# Stepwise replacements in a nanobody against a tetratricopeptide repeat protein

The target was a tetratricopeptide repeat protein, or possibly one domain of it. The site spanned several helices and loops bearing aromatic, aliphatic and charged side chains.

Target sequence: MGKNREFYDKRDHSKAIAKYYDLLDRYNGTNAKSIKNQLTRLIRKDPYFLDSYLLLYEVLRDEEAFEEAEKVLDEAYKKALEMITDKNGKWPNVLEWGWLENRHIIRTILNKAISLWESNQIDDALNLFRNLLRTNPNDNIGARYYILAITMKISLSEFEKRFDRGGFYDNELPQWFEKNYKKFPDEFGWWEKAIKYE

Starting nanobody sequence: QVQLQESGGGLVQPGGSLRLSCAASGFNFNLYDMYWVRQAPEKGLEWVSTIGDTHGPPYYKDSVKGRFTVSRDNAKNTLYLQMNSLKPEDAAQYYCATERFTILLFLIYRGQGTQVTVSS

The predicted pose of the binder on its target:
């Protein structure tokens, strides 16, 4: 039964999404207390809309409240796993980014993986990135880039210095990936076959 | 800076058609998913369709599938939404959007929107 299971978030978050976009548009670093209070209230109204936690996480990191930030991310991550895993803790076969309804969950797992990488919990981070790639081989979020960086022993800090261009990546990142991934056929061979038959 | 500008909205009769455009700048358009969302006065924000960079098929909300077609022209940094067989329930402010991904920051960028009105 779980062998071909696809996850799709059927919850109605439309009101939370509207409020979240309003808060996202208004947050500028000078109104952090007001934004945090409203996000806390939004989380109470819709605890399974995870983007509210992620914006709160970002606000807390901007304030250098790192311990509190990690608590918020961990709560969101536990809810993300609760939503997508079956009774045995197994991930779905398909968790696609293309469904906008799934994105808040996928963003949460991605942020958790990055947090694990930042704190040098490499095996745990790699496990999450691999699950994100396996369940969505089109890889809209770029999990393959993070897997390759880790495999090549590139730190998170070095990856950011090389490839982050003001919050977006440019063509240097996919060019670097194309030059290097075939060196690791055990890691990417399955993925290469999967994208060729789409 | 990221800029998204929607156009092509207007007033149309039920069953009519409109084509929305979204001009994008300030980021490497061809590397990022683009999507359309809409908001009606008595409803929250809902997604309409998503189109990936070069590797994935477009996705549609069930209520618009078969009637709406999303497309993109990477040479022109432009996203399109062809809307056919329009219904009163499609009336909304339509926004194009993209998501900024870096390791440490999620931001959703959207434009000011363009209004679609379907009058009986």
């Amino acid at each position: 039964m779980g062998k071909n299971r696809e996850f799709y978030d059927k919850r109605d978050h439309s009101k939370a999404i509207a409020k979240y976009y309003d808060l996202l548009d208004r947050y500028n670093g000078t109104n952090a207390k007001s934004i945090k209070n409203q996000l806390t209230r939004l989380i109470r109204k819709d605890p399974y809309f995870l983007d509210s936690y992620l914006l709160l996480y970002e606000v807390l990191r901007d304030e250098e409240a790192f311990e509190e930030a990690e608590k918020v991310l961990d709560e969101a991550y536990k809810k993300a796993l609760e939503m997508i895993t079956d009774k045995n803790g197994k991930w779905p076969n398909v968790l696609e980014w293309g469904w906008l309804e799934n994105r808040h969950i996928i963003r949460t797992i991605l942020n958790k993986a990055i947090s694990l990488w930042e704190s040098n919990q490499i095996d745990d981070a790699l496990n999450l990135f691999r699950n994100l790639l396996r369940t969505n081989p089109n890889d809209n979020i770029g999990a393959r880039y993070y897997i390759l960086a880790i495999t090549m022993k590139i730190s998170l800090s070095e990856f950011e210095k090389r490839f982050d261009r003001g919050g977006f990546y440019d063509n240097e990142l996919p060019q670097w990936f194309e030059k290097n991934y075939k060196k690791f056929p055990d890691e990417f061979g399955w993925w290469e076959k999967a994208i060729k038959y789409e | 800076q990221v800029q998204l500008q929607e156009s092509g909205g207007g007033l149309v009769q039920p069953g009519g058609s409109l084509r929305l455009s979204c001009a994008a700048s300030g980021f490497n358009f061809n590397l990022y998913d683009m999507y359309w969302v809409r908001q009606a006065p008595e409803k929250g924000l809902e997604w309409v369709s998503t189109i990936g960079d070069t590797h994935g098929p477009p996705y549609y909300k069930d209520s618009v599938k078969g009637r709406f077609t999303v497309s993109r022209d990477n040479a022109k940094n432009t996203l399109y939404l062809q809307m056919n067989s329009l219904k009163p329930e499609d009336a909304a402010q339509y926004y194009c959007a993209t998501e900024r991904f870096t390791i440490l920051l999620f931001l959703i960028y959207r434009g000011q929107g363009t209004q679609v009105t379907v009058s009986s």

Nothing was measured experimentally; all structures and binding effects were computational predictions. Numbering was sequential along each chain rather than by an antibody scheme. Each step altered the parent, meaning the best binder so far.

## 1. H55F and F106L

In the binder, His55 of CDR2 grazed target Asn138, and Phe106 of CDR3 rested on target Leu54 and Arg107. After H55F and F106L, predicted affinity was about the same, and the parent was kept. Phe55 found no steady partner, while Leu106 retained both contacts, suggesting that they did not require a ring.

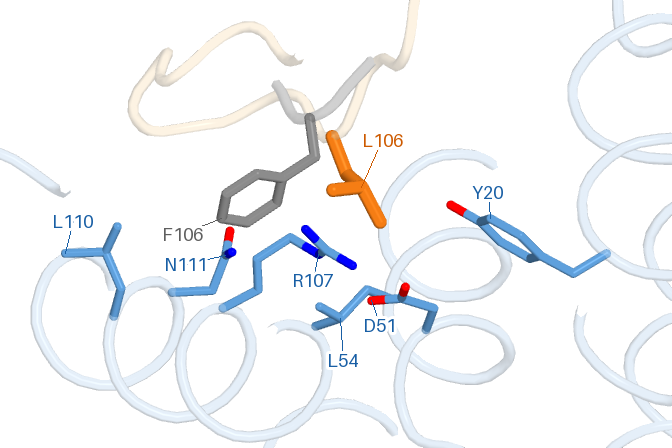
F106L is shown with the old side chain gray, the new one orange, and target residues including Leu54 and Arg107 blue. Throughout, dashed lines are the polar contacts of just the one model drawn; the discussion ignores those that don't recur across predictions.

## 2. N28Y, D33Y and G56S

Binder Asn28 hydrogen-bonded to target Asn171, and Gly56 brushed target Asn138. Asp33 in CDR1 hydrogen-bonded to target Trp97 and Asn140 and formed a salt bridge with target Arg103. The replacements greatly weakened predicted binding and were discarded. The variant could not be placed reliably, perhaps because a bulky, neutral tyrosine disrupted the aspartate's polar network.

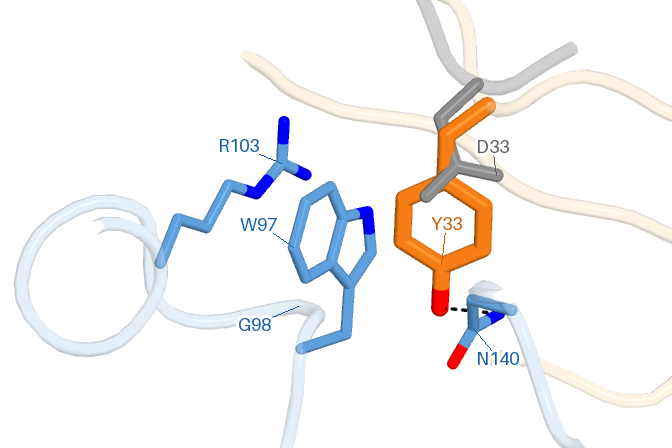
D33Y is shown with target Trp97, Arg103 and Asn140.

## 3. E99S and R100S

In CDR3, Glu99 lay against target Trp97 and paired with target Arg107, while Arg100 touched target Gly167. The modelled interface for the double replacement was far worse than that of the parent, which was retained. No dependable binding arrangement emerged. Loss of the glutamate's salt bridge was one plausible cause.

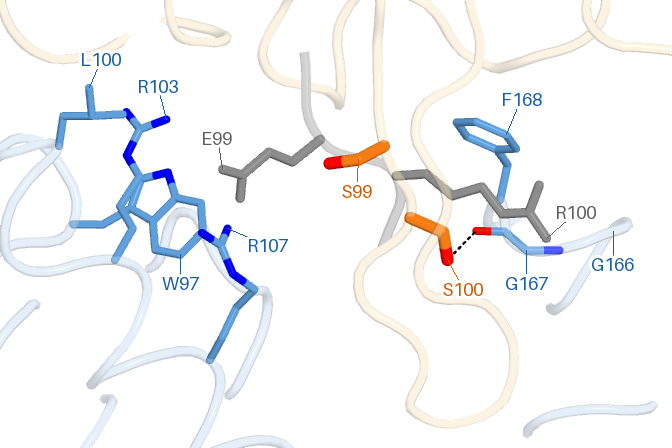
E99S and R100S are shown with target Trp97, Arg107 and Gly167.

## 4. D33L and H55L

Binder Asp33 bonded to target Trp97, Arg103 and Asn140, whereas His55 scarcely reached target Asn138. D33L with H55L was predicted to be detrimental and was dropped. Leu33 touched only target Trp97, and Leu55 settled against target Asn138. These contacts probably could not compensate for the lost hydrogen bonds and charge pairing.

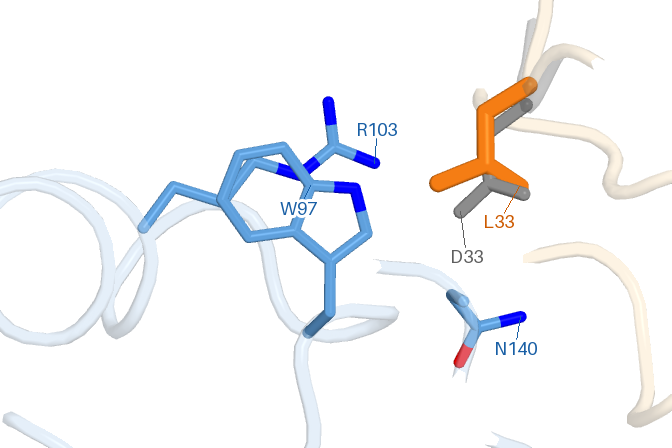
D33L is shown with target Trp97, Arg103 and Asn140.

## 5. I103H and F106I

Binder Ile103 sat among target Ile114, Tyr146, Leu156, Phe159 and Glu160, and Phe106 met target Leu54 and Arg107. Computed binding strength was far lower for the variant, so the parent stood. No reliable complex was obtained. A polar histidine may have been poorly suited to the largely hydrophobic pocket around position 103.

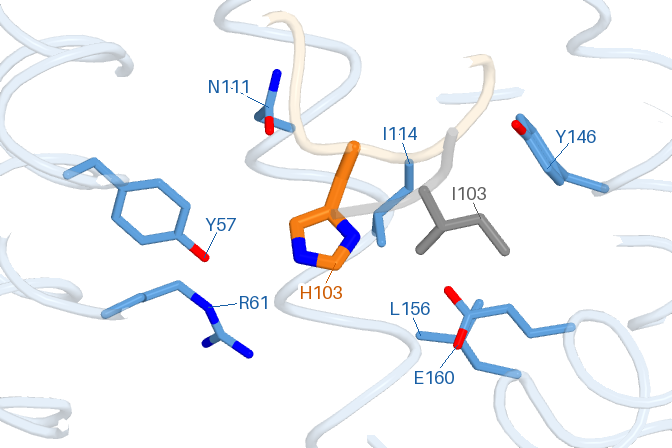
I103H is shown with target Ile114, Tyr146 and Leu156.

## 6. F27N and P57G

Phe27 in CDR1 leaned on target Phe168; Pro57 in CDR2 had no steady contact. Predicted binding worsened with this pair, which was rejected. Neither new residue engaged the target, and binder Val2, Leu31 and Tyr32 lost interactions with target residues 168–170. The phenylalanine may therefore have helped seat CDR1 against that loop.

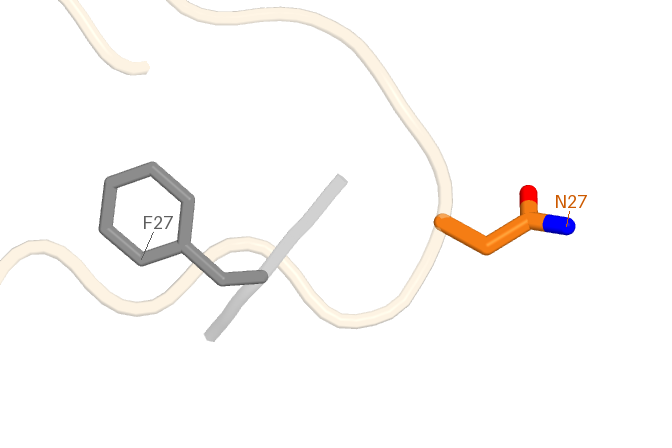
F27N is shown with the old binder laid onto the new pose and no target residue near enough to draw.

## 7. F101L and T102F

In CDR3, Phe101 contacted target Trp97 and Ile141, and Thr102 contacted target Asp164, Gly167 and Phe168. After both replacements, predicted affinity was higher, and the variant became the parent. Leu101 kept the same partners, while Phe102 gave up target Phe168 and reached target Phe159 and Phe163. The added aromatic packing plausibly helped, although neither replacement was tested alone.

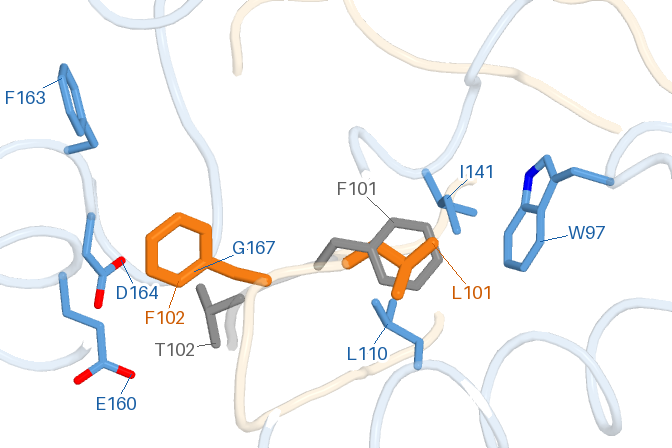
F101L and T102F are shown with target Trp97, Ile141 and Phe163.

## 8. L31K and G52N

Leu31 in CDR1 lay against target Tyr169, Asp170 and Pro174; Gly52 in CDR2 had no steady partner. These replacements sharply weakened modelled binding and were not kept. The binder's placement became uncertain. Exchanging leucine's nonpolar packing for a flexible, charged lysine may have contributed.

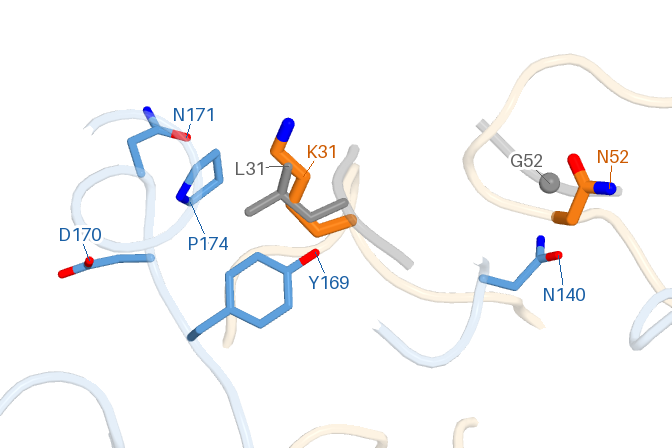
L31K and G52N are shown with target Asn140, Tyr169 and Pro174.

## 9. E99Q and L107V

Binder Glu99 now formed salt bridges with target Arg103 and Arg107, while Leu107 grazed target Leu24. The predicted interface for the variant was far worse, leaving the parent in place. Gln99 hydrogen-bonded to target Arg107 but formed neither salt bridge, and Val107 made no steady contact. Because glutamine preserves glutamate's shape, the missing charge was the likelier explanation.

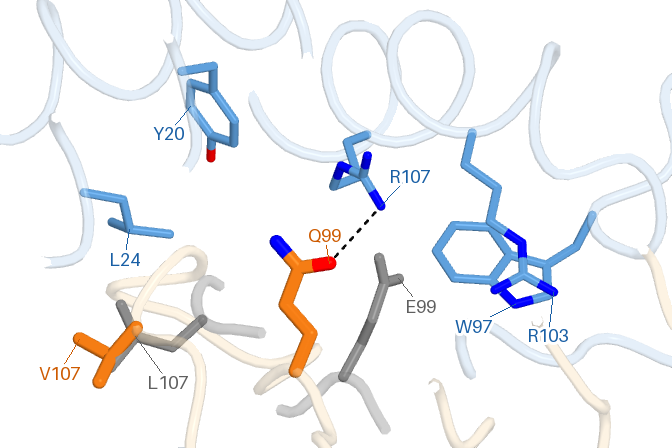
E99Q and L107V are shown with target Leu24, Arg103 and Arg107.

## 10. G52N, R100T and I103L

Binder Gly52 lacked a partner, and Arg100 bonded to the target Gly166 backbone while touching target Gly167 and Phe168. Binder Ile103 met target Leu156, Phe159 and Glu160. The combination was predicted to be detrimental and was set aside. Asn52 brushed target Gly98 and Asn140, Thr100 kept only target Phe168, and the Leu103 backbone bonded to target Tyr146. Binder Leu31, Tyr32 and Trp47 lost interactions, but these mixed changes identified no single cause.

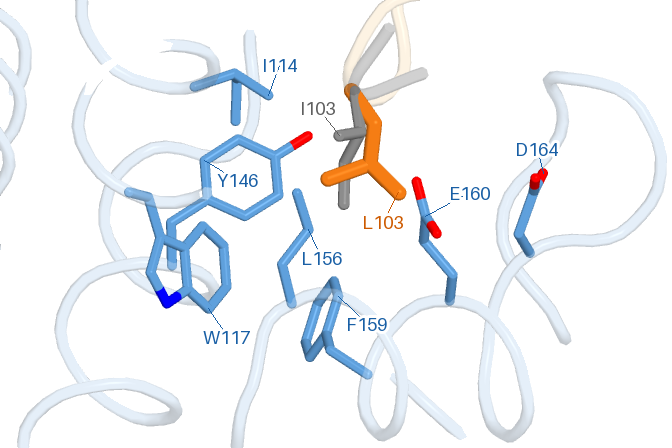
I103L is shown with target Tyr146, Leu156, Phe159 and Glu160.

## 11. L31S, L101I and I103L

Binder Leu31 touched target Tyr169, Asp170 and Pro174; Leu101 touched target Trp97 and Ile141; and Ile103 touched target Leu156, Phe159 and Glu160. Expected binding strength fell far below that of the parent, which was kept. Ser31 only skimmed target Tyr169, Ile101 lost target Ile141, and Leu103 exchanged target Leu156 for Tyr146. Poorer packing at positions 31 and 101 was a likely cause.

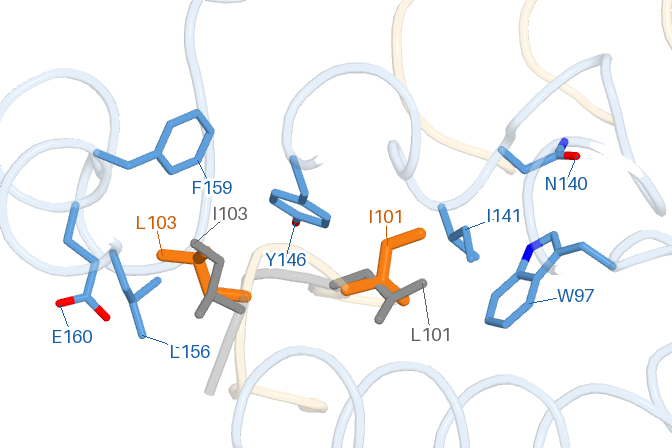
L101I and I103L are shown with target Trp97, Ile141 and Tyr146.

## 12. G52N, R100T and L104G

Binder Gly52 had no steady contact, Arg100 engaged target residues 166–168, and Leu104 rested on target Ile114. Predicted binding held roughly level, and the parent was unchanged. Asn52 hydrogen-bonded to target Asn140, as did the Gly104 backbone to target Asn111. These gains may have been offset by the loss of bonds from position 100 to target Gly166 and from framework Trp47 to target Glu101.

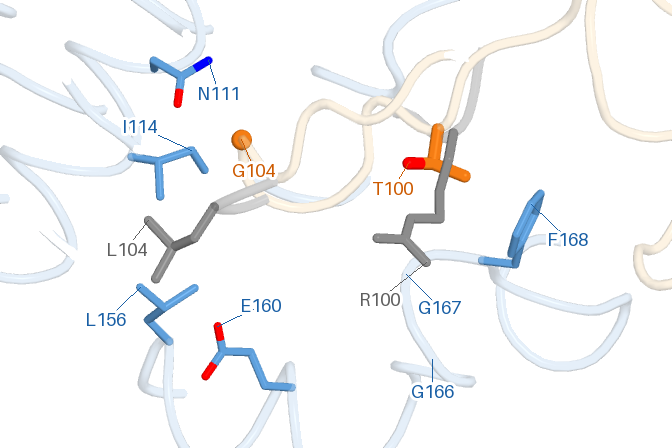
R100T and L104G are shown with target Asn111, Ile114 and Phe168.

## 13. L104G, F106N and L107K

In CDR3, Leu104 contacted target Ile114; Phe106 contacted target Tyr20, Asp51, Leu54 and Arg107; and Leu107 grazed target Leu24. After these replacements, computed affinity was higher, and all were carried forward. The Gly104 backbone bonded to target Asn111, Asn106 bonded to target Tyr20 while still touching Arg107, and Lys107 had no steady partner. Smaller residues making hydrogen bonds may have suited this partly polar surface, though individual contributions were unresolved.

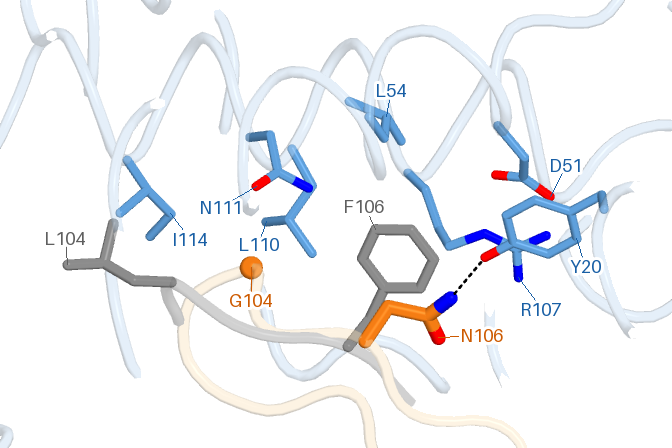
L104G and F106N are shown with target Tyr20, Arg107 and Asn111.

## 14. D53P, G56S and I103L

Asp53 and Gly56 in CDR2 made no steady contacts. Binder Ile103 touched target Ile114, Leu156, Phe159 and Glu160, and its backbone bonded to target Tyr146. The replacements strengthened predicted binding, giving a new parent. Pro53 remained unengaged and Ser56 brushed target Asn138. Leu103 lost target Ile114 and Leu156 but kept the backbone bond and, with binder Phe102, now lay against target Tyr146. That packing, or stiffening of CDR2 by proline, may have helped.

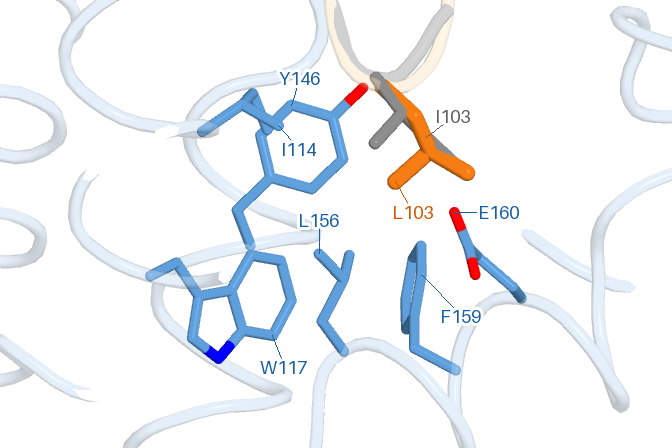
I103L is shown with target Ile114, Tyr146 and Phe159.

## 15. L31V, D33P and S56I

Binder Leu31 met target Tyr169 and Asp170, Asp33 bonded to target Trp97, Arg103 and Asn140, and Ser56 grazed target Asn138. The modelled interface for this variant was far worse, and it was discarded. Val31 retained only target Tyr169, Pro33 only target Trp97, and Ile56 rested on target Asn138. As in steps 2 and 4, removing the aspartate's polar network was probably costly.

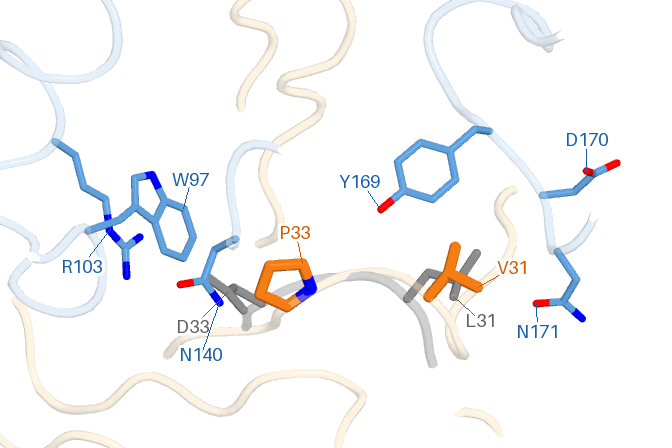
L31V and D33P are shown with target Trp97, Arg103, Asn140 and Tyr169.

## 16. G52N and R100T

Binder Gly52 still lacked a partner, while Arg100 bonded to the target Gly166 backbone and touched target Gly167 and Phe168. The pair was predicted to be beneficial and was adopted. Asn52 hydrogen-bonded to target Asn140, and Thr100 kept target Phe168. Binder Thr50 gained a bond to the target Gly98 backbone, and Glu99 a salt bridge with target Arg103. The pair had brought no gain alongside other replacements in steps 10 and 12, so its value apparently depended on the surrounding sequence.

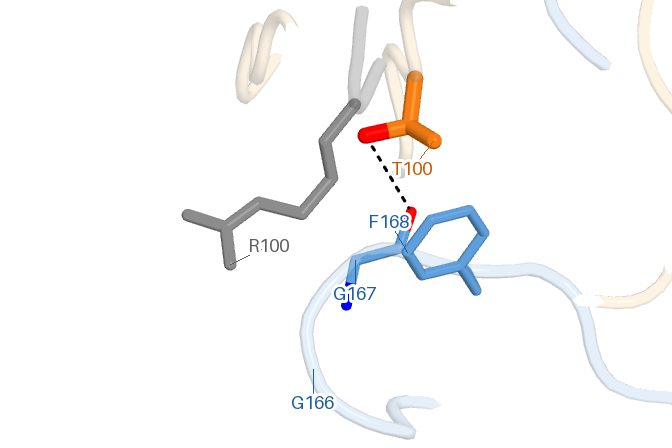
R100T is shown with target Gly166, Gly167 and Phe168.

## The final design and the target's preferences

The best design came from step 16 and was predicted to bind far better than the start, with a confidently modelled interface. It carried G52N, D53P, G56S, R100T, F101L, T102F, I103L, L104G, F106N and L107K.

Final nanobody sequence: QVQLQESGGGLVQPGGSLRLSCAASGFNFNLYDMYWVRQAPEKGLEWVSTINPTHSPPYYKDSVKGRFTVSRDNAKNTLYLQMNSLKPEDAAQYYCATETLFLGLNKIYRGQGTQVTVSS

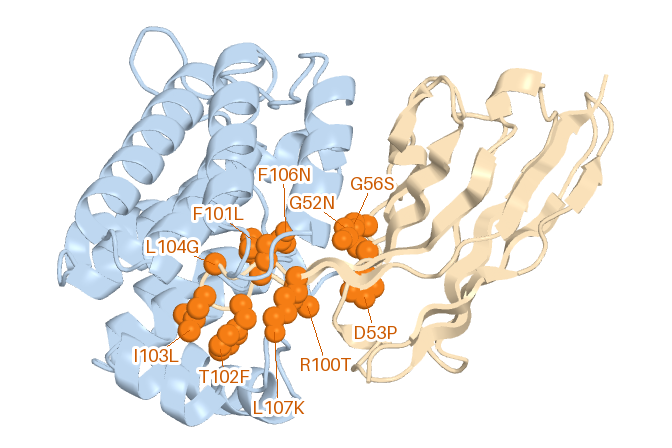
The final complex is shown with the target pale blue, the binder pale orange, and side chains differing from the start as orange spheres.

Replacements always came in groups, so preferences at single positions remained inferences. The predictions favored acidic residues at binder positions 33 and 99, facing target Arg103 and Arg107 beside Trp97. They also favored a hydrophobic CDR3 segment: Leu101 against target Trp97 and Ile141, Phe102 against target Phe159 and Phe163, and leucine or isoleucine at 103 near target Tyr146. Binder Phe27, Tyr32 and Tyr109 supplied aromatic packing around target Phe168.

Around this core, the predictions favored small residues able to form hydrogen bonds, including Asn52 toward target Asn140, the Gly104 backbone toward target Asn111, and asparagine at 106. They disfavored combinations that removed either key acidic residue, shortened or charged binder Leu31, or placed a polar side chain at binder position 27 or 103.